Q: The target is a HEAT repeat domain-containing protein from Phycisphaerales.

Target sequence: MKLEKRIPSGREKDQAAIELLERLREQLYSPNITIVRKSAFNLSWLQEDGLDILKEALFMDDSPHKTKCAAAYGLRKMRGRMKRMARQVLLEGTQSTNPEIAEVCLNALKVWDQKKTPAPPRPKAKRRKKQKRPRFEIRDIPQKGPAANRSKRSGRPANHK

Starting antibody Fv: VH: QVQLKESGPGLVQPSQTLSLTCTVSGFSADDYFMNWVRQATGRGLEWMGGVLLFDATMYNSALKSRLTITRDTSKSQVFLKMHSLQSEDTATYYCARMDSLDDEDGSGMDAWGQGTTVTVSS VL: DIQMTQSPASLSASLGETVTIECRASEDIDDVLAWYQQKPGKSPQLLIYNADNLDTGVPSRFSGSGSGTQYSLKINSLQSEDVASYFCQHTKSLPLTFGGGTKLELK

A model of the two together, with the target as the first chain:
Amino acid sequence: MKLEKRIPSGREKDQAAIELLERLREQLYSPNITIVRKSAFNLSWLQEDGLDILKEALFMDDSPHKTKCAAAYGLRKMRGRMKRMARQVLLEGTQSTNPEIAEVCLNALKVWDQKKTPAPPRPKAKRRKKQKRPRFEIRDIPQKGPAANRSKRSGRPANHK
Amino acid sequence: QVQLKESGPGLVQPSQTLSLTCTVSGFSADDYFMNWVRQATGRGLEWMGGVLLFDATMYNSALKSRLTITRDTSKSQVFLKMHSLQSEDTATYYCARMDSLDDEDGSGMDAWGQGTTVTVSS
Amino acid sequence: DIQMTQSPASLSASLGETVTIECRASEDIDDVLAWYQQKPGKSPQLLIYNADNLDTGVPSRFSGSGSGTQYSLKINSLQSEDVASYFCQHTKSLPLTFGGGTKLELK
């Protein structure tokens, strides 16, 4: 698979931003799954340019399967307005004539919708551990569960929950 | 179990270079967006910059010209180097983690170090 | 860059009162906002993320609200352990920026 050089979008603040985006885009196609997943995470922070790169990786027919899956993961991690746009990209992908793209997008949307249901706590009674402080003196579960309820973020104030 | 600890000099002279180390335990710093935040006494919090996963670094534009943030994954450490210190750089410096590769939920700095106070005195 | 403006800068209230702290962003941040509590002499601690989601272990007397450019933190039934400085922060994009803070004291 040959990746053409990225054409800068014009949103980049300087040459370093252009070079970062190109490096992250190339990393999405690495043979190392850890590099691919971490690049998708980084792109989820980079607004429209991150979204465009993730969308490209998801919709390119000859992108490796892990690249498509990581791109969908990156889209699920996006925030605010980017989150709504990322969901629209995944919805568009479910209509792809490429069955791999459609399946990746359907699975990503299933994971997205399941985030509204918090994971049950691990059965710590079987582990007989004292509660550990995860950060400070605040007493809570030693580690956070999967993405918890973020439902009711449909453009209204987040306080409705 | 999750711990972050900043270390470095307490007193530095103007025009010198500040070097700080954040040492983490109880989690993999490679899986988190790691940040430096400072707070002048009685003042607000200022994001200085951070390192995303691997070597992708981002900086506050006001500090970018004299600030370098790096990570050493083998030592579970994140570093801050800032040149040309002035009295305005007197502050408590914090490292903080934000968001993770595996965290479906999070956006927020959910673990902070205790902070290290740096005084820049003439 | 997105600027965060917090009000009031300081606030005195009695135990059991309800207090509200305001945070305004210079542009729409689409509810991507966090609140932090910093007790005297301590590091900040996350209270709320995405405008209205309480972090694990945060008492339910804290709540967040708002949309667009305007957000609020409410503390119902103020307790003595709530004496702290409070900061808002947008997490929409880089650079991350904080509000100027609100120092809450007991009367």

A: All structures and outcomes here are computed predictions, and none is a measurement.

Q: Numbering sequentially along each chain, what does light-chain L96K do? This CDR-L3 leucine rests against the target's W45.

A: The mutant underperforms the starting design in silico by a wide margin, with no reliable pose. A charged lysine probably suits that snug spot beside the tryptophan less than leucine does.

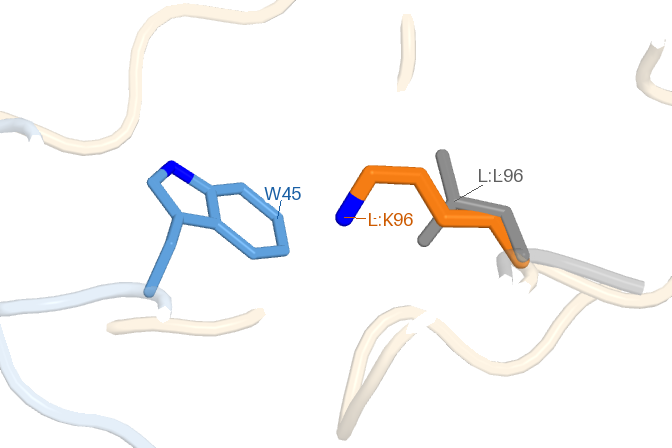
Light-chain L96K beside target W45, with the old side chain gray, the new one orange and target residues blue. Dashes in these pictures mark polar contacts in a single prediction; the description keeps to bonds found in a majority of the models.

Q: And heavy-chain F33L? The CDR-H1 phenylalanine lies against target F41 and W45.

A: It underperforms badly in silico and cannot be placed with confidence. Leucine is still hydrophobic, so the ring's size and flat face likely matter.

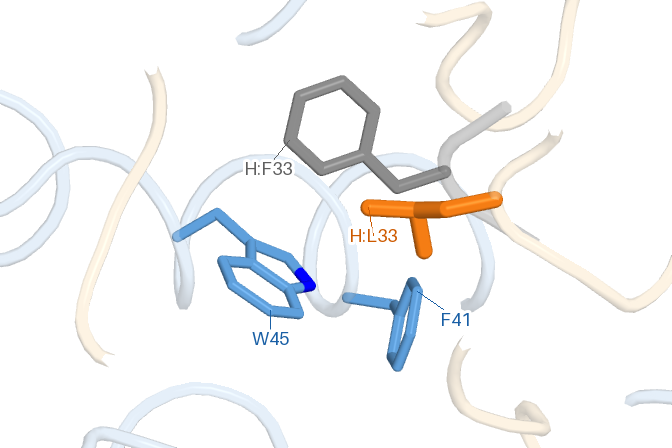
Heavy-chain F33L with target F41 and W45.

Q: What about heavy-chain D105Y + light-chain D31I + light-chain T56K? D105, in CDR-H3, touches target A147, hydrogen-bonds to A148's backbone and pairs with R150. The others make no lasting contact.

A: This mutant also underperforms heavily in silico, without a dependable pose. Removing acids and adding a lysine may clash with a basic target, but no single swap can be blamed.

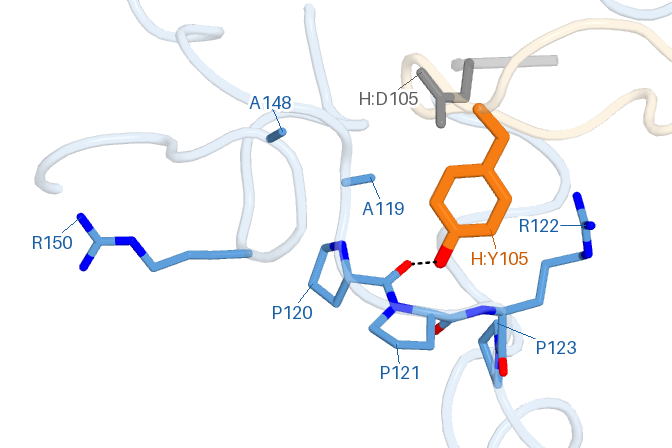
Heavy-chain D105Y with target residues including A148 and R150.

Q: How does light-chain V32K fare? The CDR-L1 valine sits against target R79.

A: In silico it underperforms sharply, and its placement is uncertain. The lysine is plausibly repelled by that arginine.

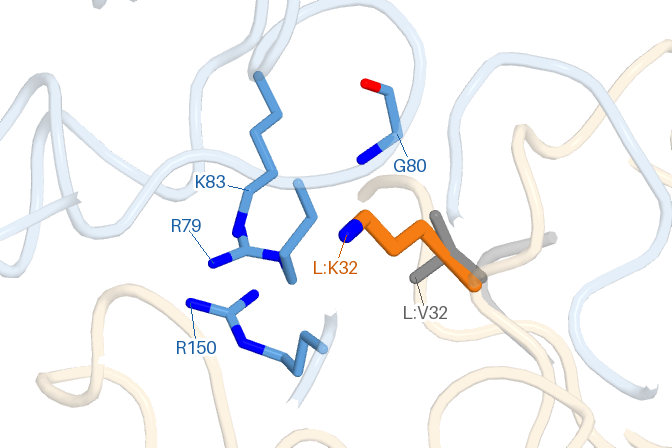
Light-chain V32K with target R79, G80 and K83.

Q: Heavy-chain G106R changes a CDR-H3 glycine with no lasting target contact. What happens?

A: It outperforms the starting design in silico and becomes the running best. The pose changes, yet the arginine finds no stable partner, so contacts don't explain the gain. Replacing glycine may restrict the loop's shape.

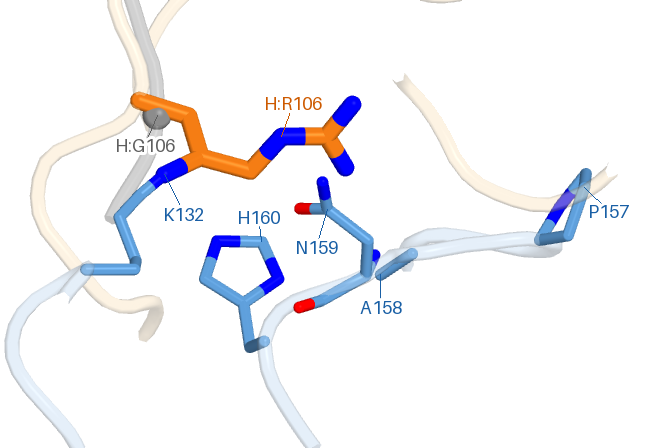
Heavy-chain G106R with target K132, P157 and H160.

Q: What of heavy-chain S28W + heavy-chain R97N + light-chain T56V, in CDR-H1, CDR-H3 and CDR-L2? None of the old residues consistently touches the target.

A: The mutant greatly underperforms the running best in silico and has no trustworthy pose. Contacts offer no explanation, though R97, at the base of CDR-H3, might support that loop.

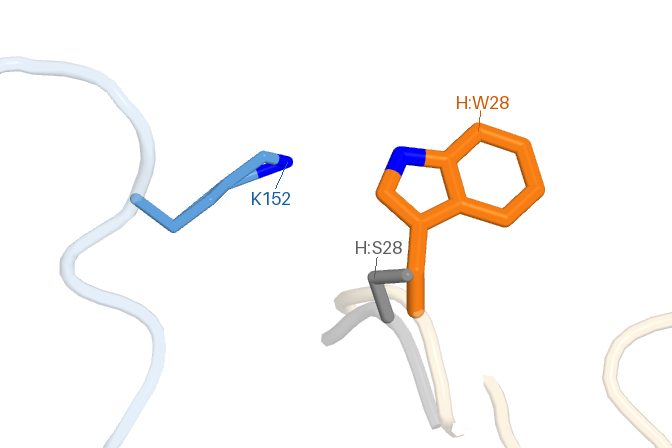
Heavy-chain S28W with target K152.

Q: And heavy-chain L52Y + F54W + D103W? In CDR-H2, L52 touches target N42 and W45, and F54 touches T34, I35 and K38. D103, in CDR-H3, grazes target R153.

A: Together they underperform severely in silico. In a new pose, Y52 leaves target W45 and only brushes N42, W54 keeps target I35 and K38, and W103 meets target R37, Y73 and R133. The added bulk may displace the binder from W45.

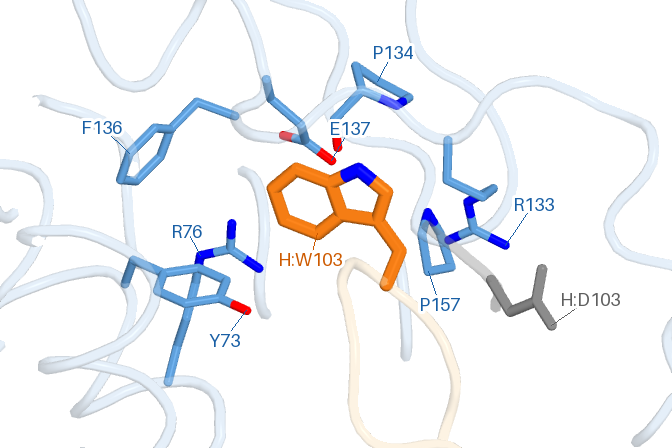
Heavy-chain D103W with target Y73, R76 and R133.

Q: What comes of light-chain D28M + Y49E? Neither the CDR-L1 aspartate nor the framework tyrosine has a lasting target contact.

A: The pair outperforms the running best in silico, and both swaps are kept. The pose differs, but neither new residue settles against the target, so the cause is unclear.

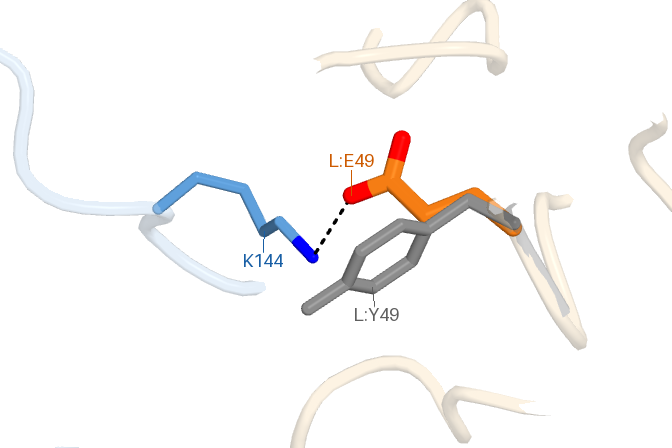
Light-chain Y49E with target K144.

Q: How about heavy-chain L101P + heavy-chain E104D + light-chain D30Y? In CDR-H3, L101 lies against target K38, F41 and Y73, and E104 has a backbone hydrogen bond with K77. Light-chain D30 touches target G80 and R81, bonding to R81's backbone.

A: This mutant underperforms in silico. P101 keeps target F41 and forms a backbone bond with Y73, but loses K38. D104 pairs with target K115, while Y30 loses the hydrogen bond. As the pose shifts, heavy-chain D103 gains a bond with target K77, but heavy-chain D102 releases Y73 and K77. Proline may distort the loop, though its effect isn't isolated.

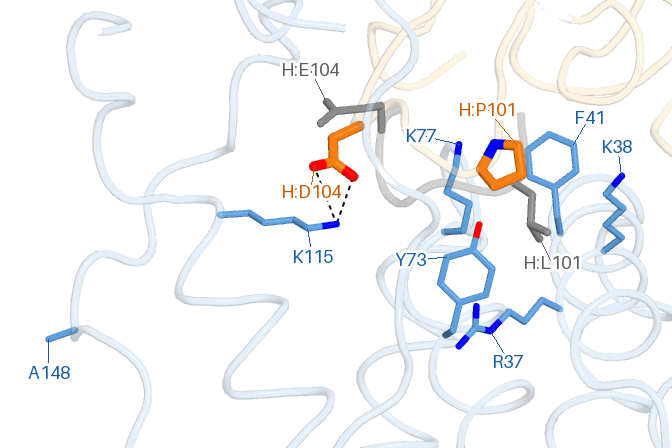
Heavy-chain L101P + E104D with target K38, F41, Y73, K77 and K115.

Q: And heavy-chain D99S + E104D? D99, in CDR-H3, touches target F41, hydrogen-bonds to W45 and forms salt bridges with K77 and R79. E104 has its backbone bond with target K77.

A: In silico, the pair underperforms by a long way. S99 keeps only target F41, D104 hardly reaches target K77, and heavy-chain D102 again releases target Y73 and K77. Losing D99's well-placed charge is the likeliest cause.

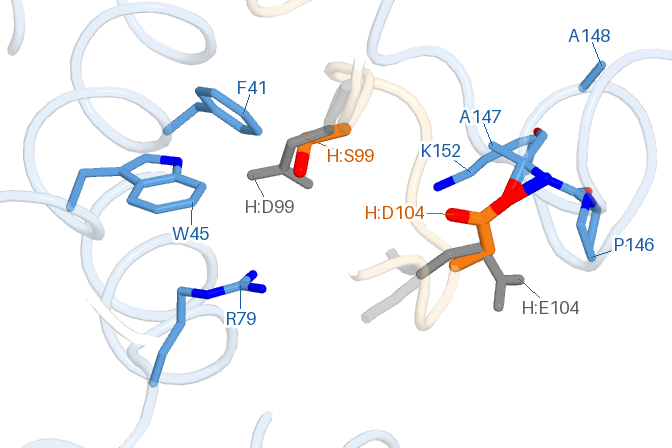
Heavy-chain D99S + E104D with target F41, W45 and R79.

Q: What does heavy-chain F54L do alone? The phenylalanine rests on target I35 and K38.

A: It roughly matches the running best in silico and is not kept. Leucine holds those contacts and adds target S39, while heavy-chain D55 and D102 lose salt bridges to target R23 and K77. The ring seems dispensable.

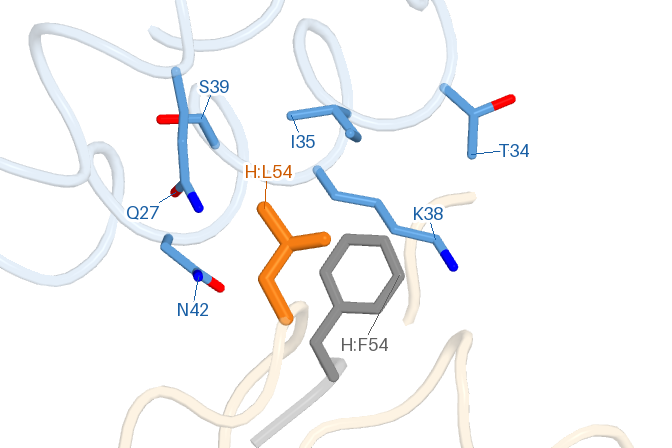
Heavy-chain F54L with target I35, K38 and S39.

Q: What about heavy-chain L52M + L101P? L52 touches target N42 and W45, and L101 touches K38, F41 and Y73.

A: The mutant underperforms markedly in silico. The pose changes, with M52 retaining its partners and P101 again giving up close packing against target K38 and Y73. That repeat casts suspicion on proline, without clearing methionine.

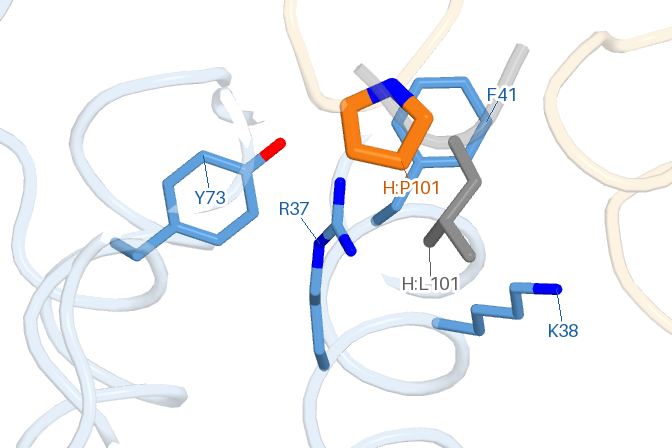
Heavy-chain L101P with target K38, F41 and Y73.

Q: And heavy-chain D99Y + heavy-chain D105W + light-chain T91W? D99 engages target F41, W45, K77 and R79, and D105 now pairs with K83 and K115. T91, in CDR-L3, hydrogen-bonds to target R79.

A: It underperforms drastically in silico, and no convincing pose emerges. Large rings probably both crowd this basic surface and remove its polar partners.

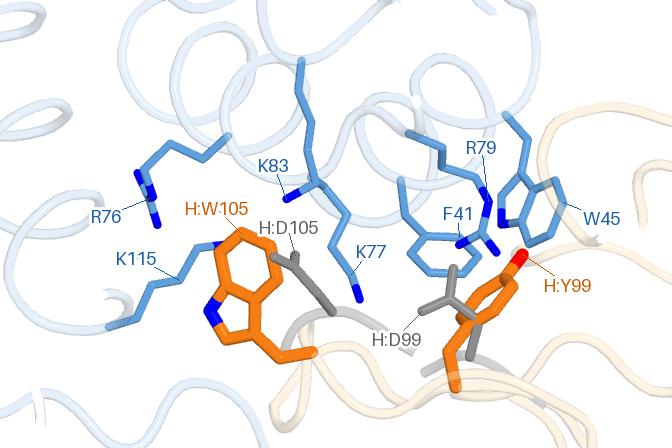
Heavy-chain D99Y + D105W with target W45, K77, R79, K83 and K115.

Q: How does heavy-chain F54L + heavy-chain E104D + light-chain K92E fare? F54 touches target I35 and K38, E104's backbone bonds with K77, and K92, in CDR-L3, skims target Q47 and R79.

A: The mutant outperforms the running best in silico, and all its swaps carry forward. L54 adds target S39, and D104 pairs with target R76 and K115. E92 bonds with target Q47 and with R81's backbone and charged side chain. Heavy-chain D102 gains a salt bridge to target R37, while heavy-chain D55 and D99 lose theirs to target R23 and R79. Reversing a charge beside arginines plausibly helps, but K92E is never tested alone.

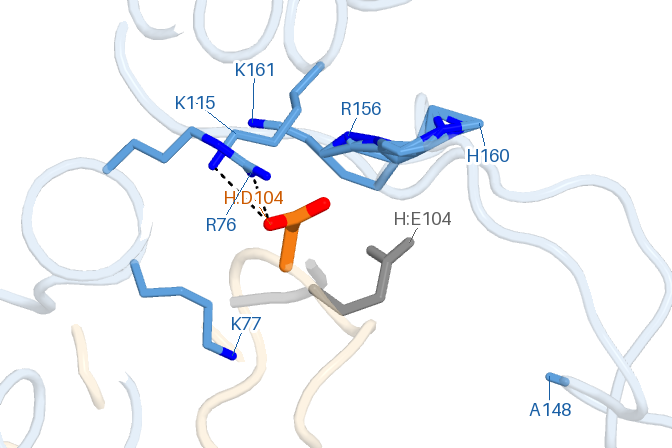
Heavy-chain E104D with target R76, K77 and K115.

Q: What about shortening that glutamate, which engages target Q47 and R81, with light-chain E92D?

A: The result is about level in silico, so glutamate stays. Aspartate keeps the hydrogen bonds but loses the salt bridge to target R81, while heavy-chain D99 regains target R79. Either acid appears adequate.

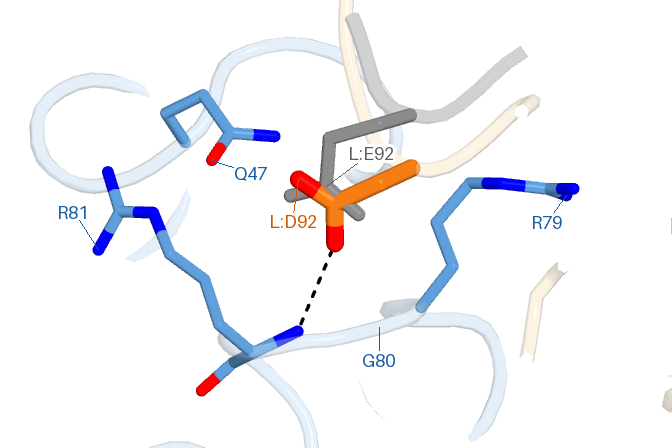
Light-chain E92D with target Q47, R79 and R81.

Q: And heavy-chain L54Q, where leucine touches target I35, K38 and S39?

A: It ties with the running best in silico, more or less, and leucine stays. In a different pose, glutamine still meets target I35 and K38, suggesting a tolerant position.

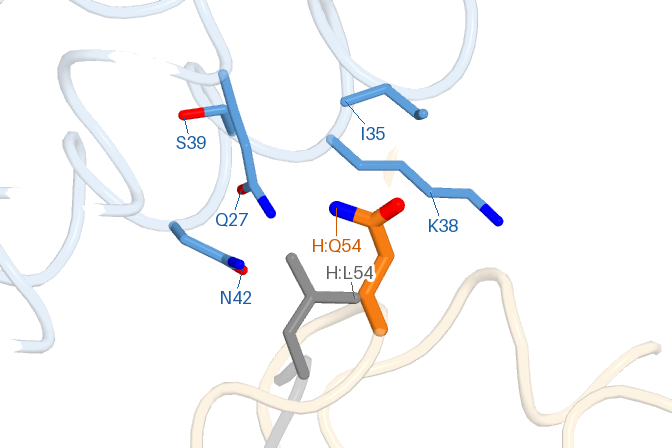
Heavy-chain L54Q with target I35, K38 and S39.

Q: Which design is best overall?

A: The one carrying heavy-chain F54L + E104D + G106R and light-chain D28M + Y49E + K92E. It far outperforms the start in silico, with a confidently predicted interface.

Final sequence: VH: QVQLKESGPGLVQPSQTLSLTCTVSGFSADDYFMNWVRQATGRGLEWMGGVLLLDATMYNSALKSRLTITRDTSKSQVFLKMHSLQSEDTATYYCARMDSLDDDDRSGMDAWGQGTTVTVSS VL: DIQMTQSPASLSASLGETVTIECRASEMIDDVLAWYQQKPGKSPQLLIENADNLDTGVPSRFSGSGSGTQYSLKINSLQSEDVASYFCQHTESLPLTFGGGTKLELK

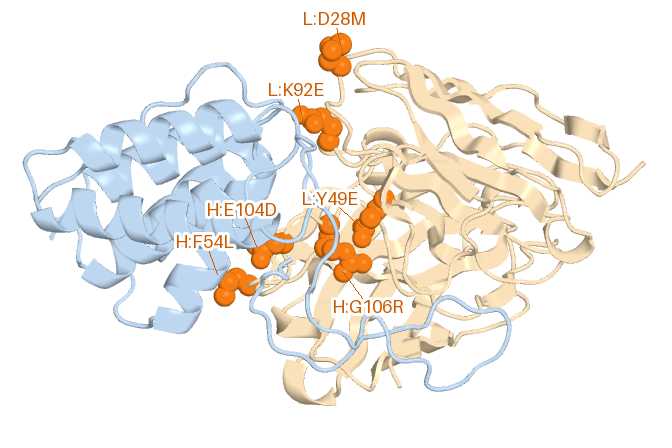
The final complex, with the target pale blue, the binder pale orange and changed side chains as orange spheres.

Q: What does this target want from a binder?

A: The predictions favor a hydrophobic center ringed by acids. Around target K38, F41, W45 and Y73, keep heavy-chain F33 aromatic and retain leucines at heavy-chain 52, 53 and 101 and light-chain 94 and 96. Heavy-chain 54 accepts phenylalanine, leucine or glutamine.

For the basic rim, they favor heavy-chain aspartates: D99 facing target K77, D102 facing R37, D104 facing R76 and K115, and D105 facing K83. In the light chain, small polar T91 suits target R79, and an acid at 92 suits R81. Heavy-chain R106, whose backbone bonds with target R79 in the final pose, shows that a positive residue can fit.

Avoid lysine at light-chain 32 or 96. On the weaker evidence of combined swaps, also avoid proline at heavy-chain 101, losing heavy-chain D99, and bulky rings in place of the CDR-H3 acids.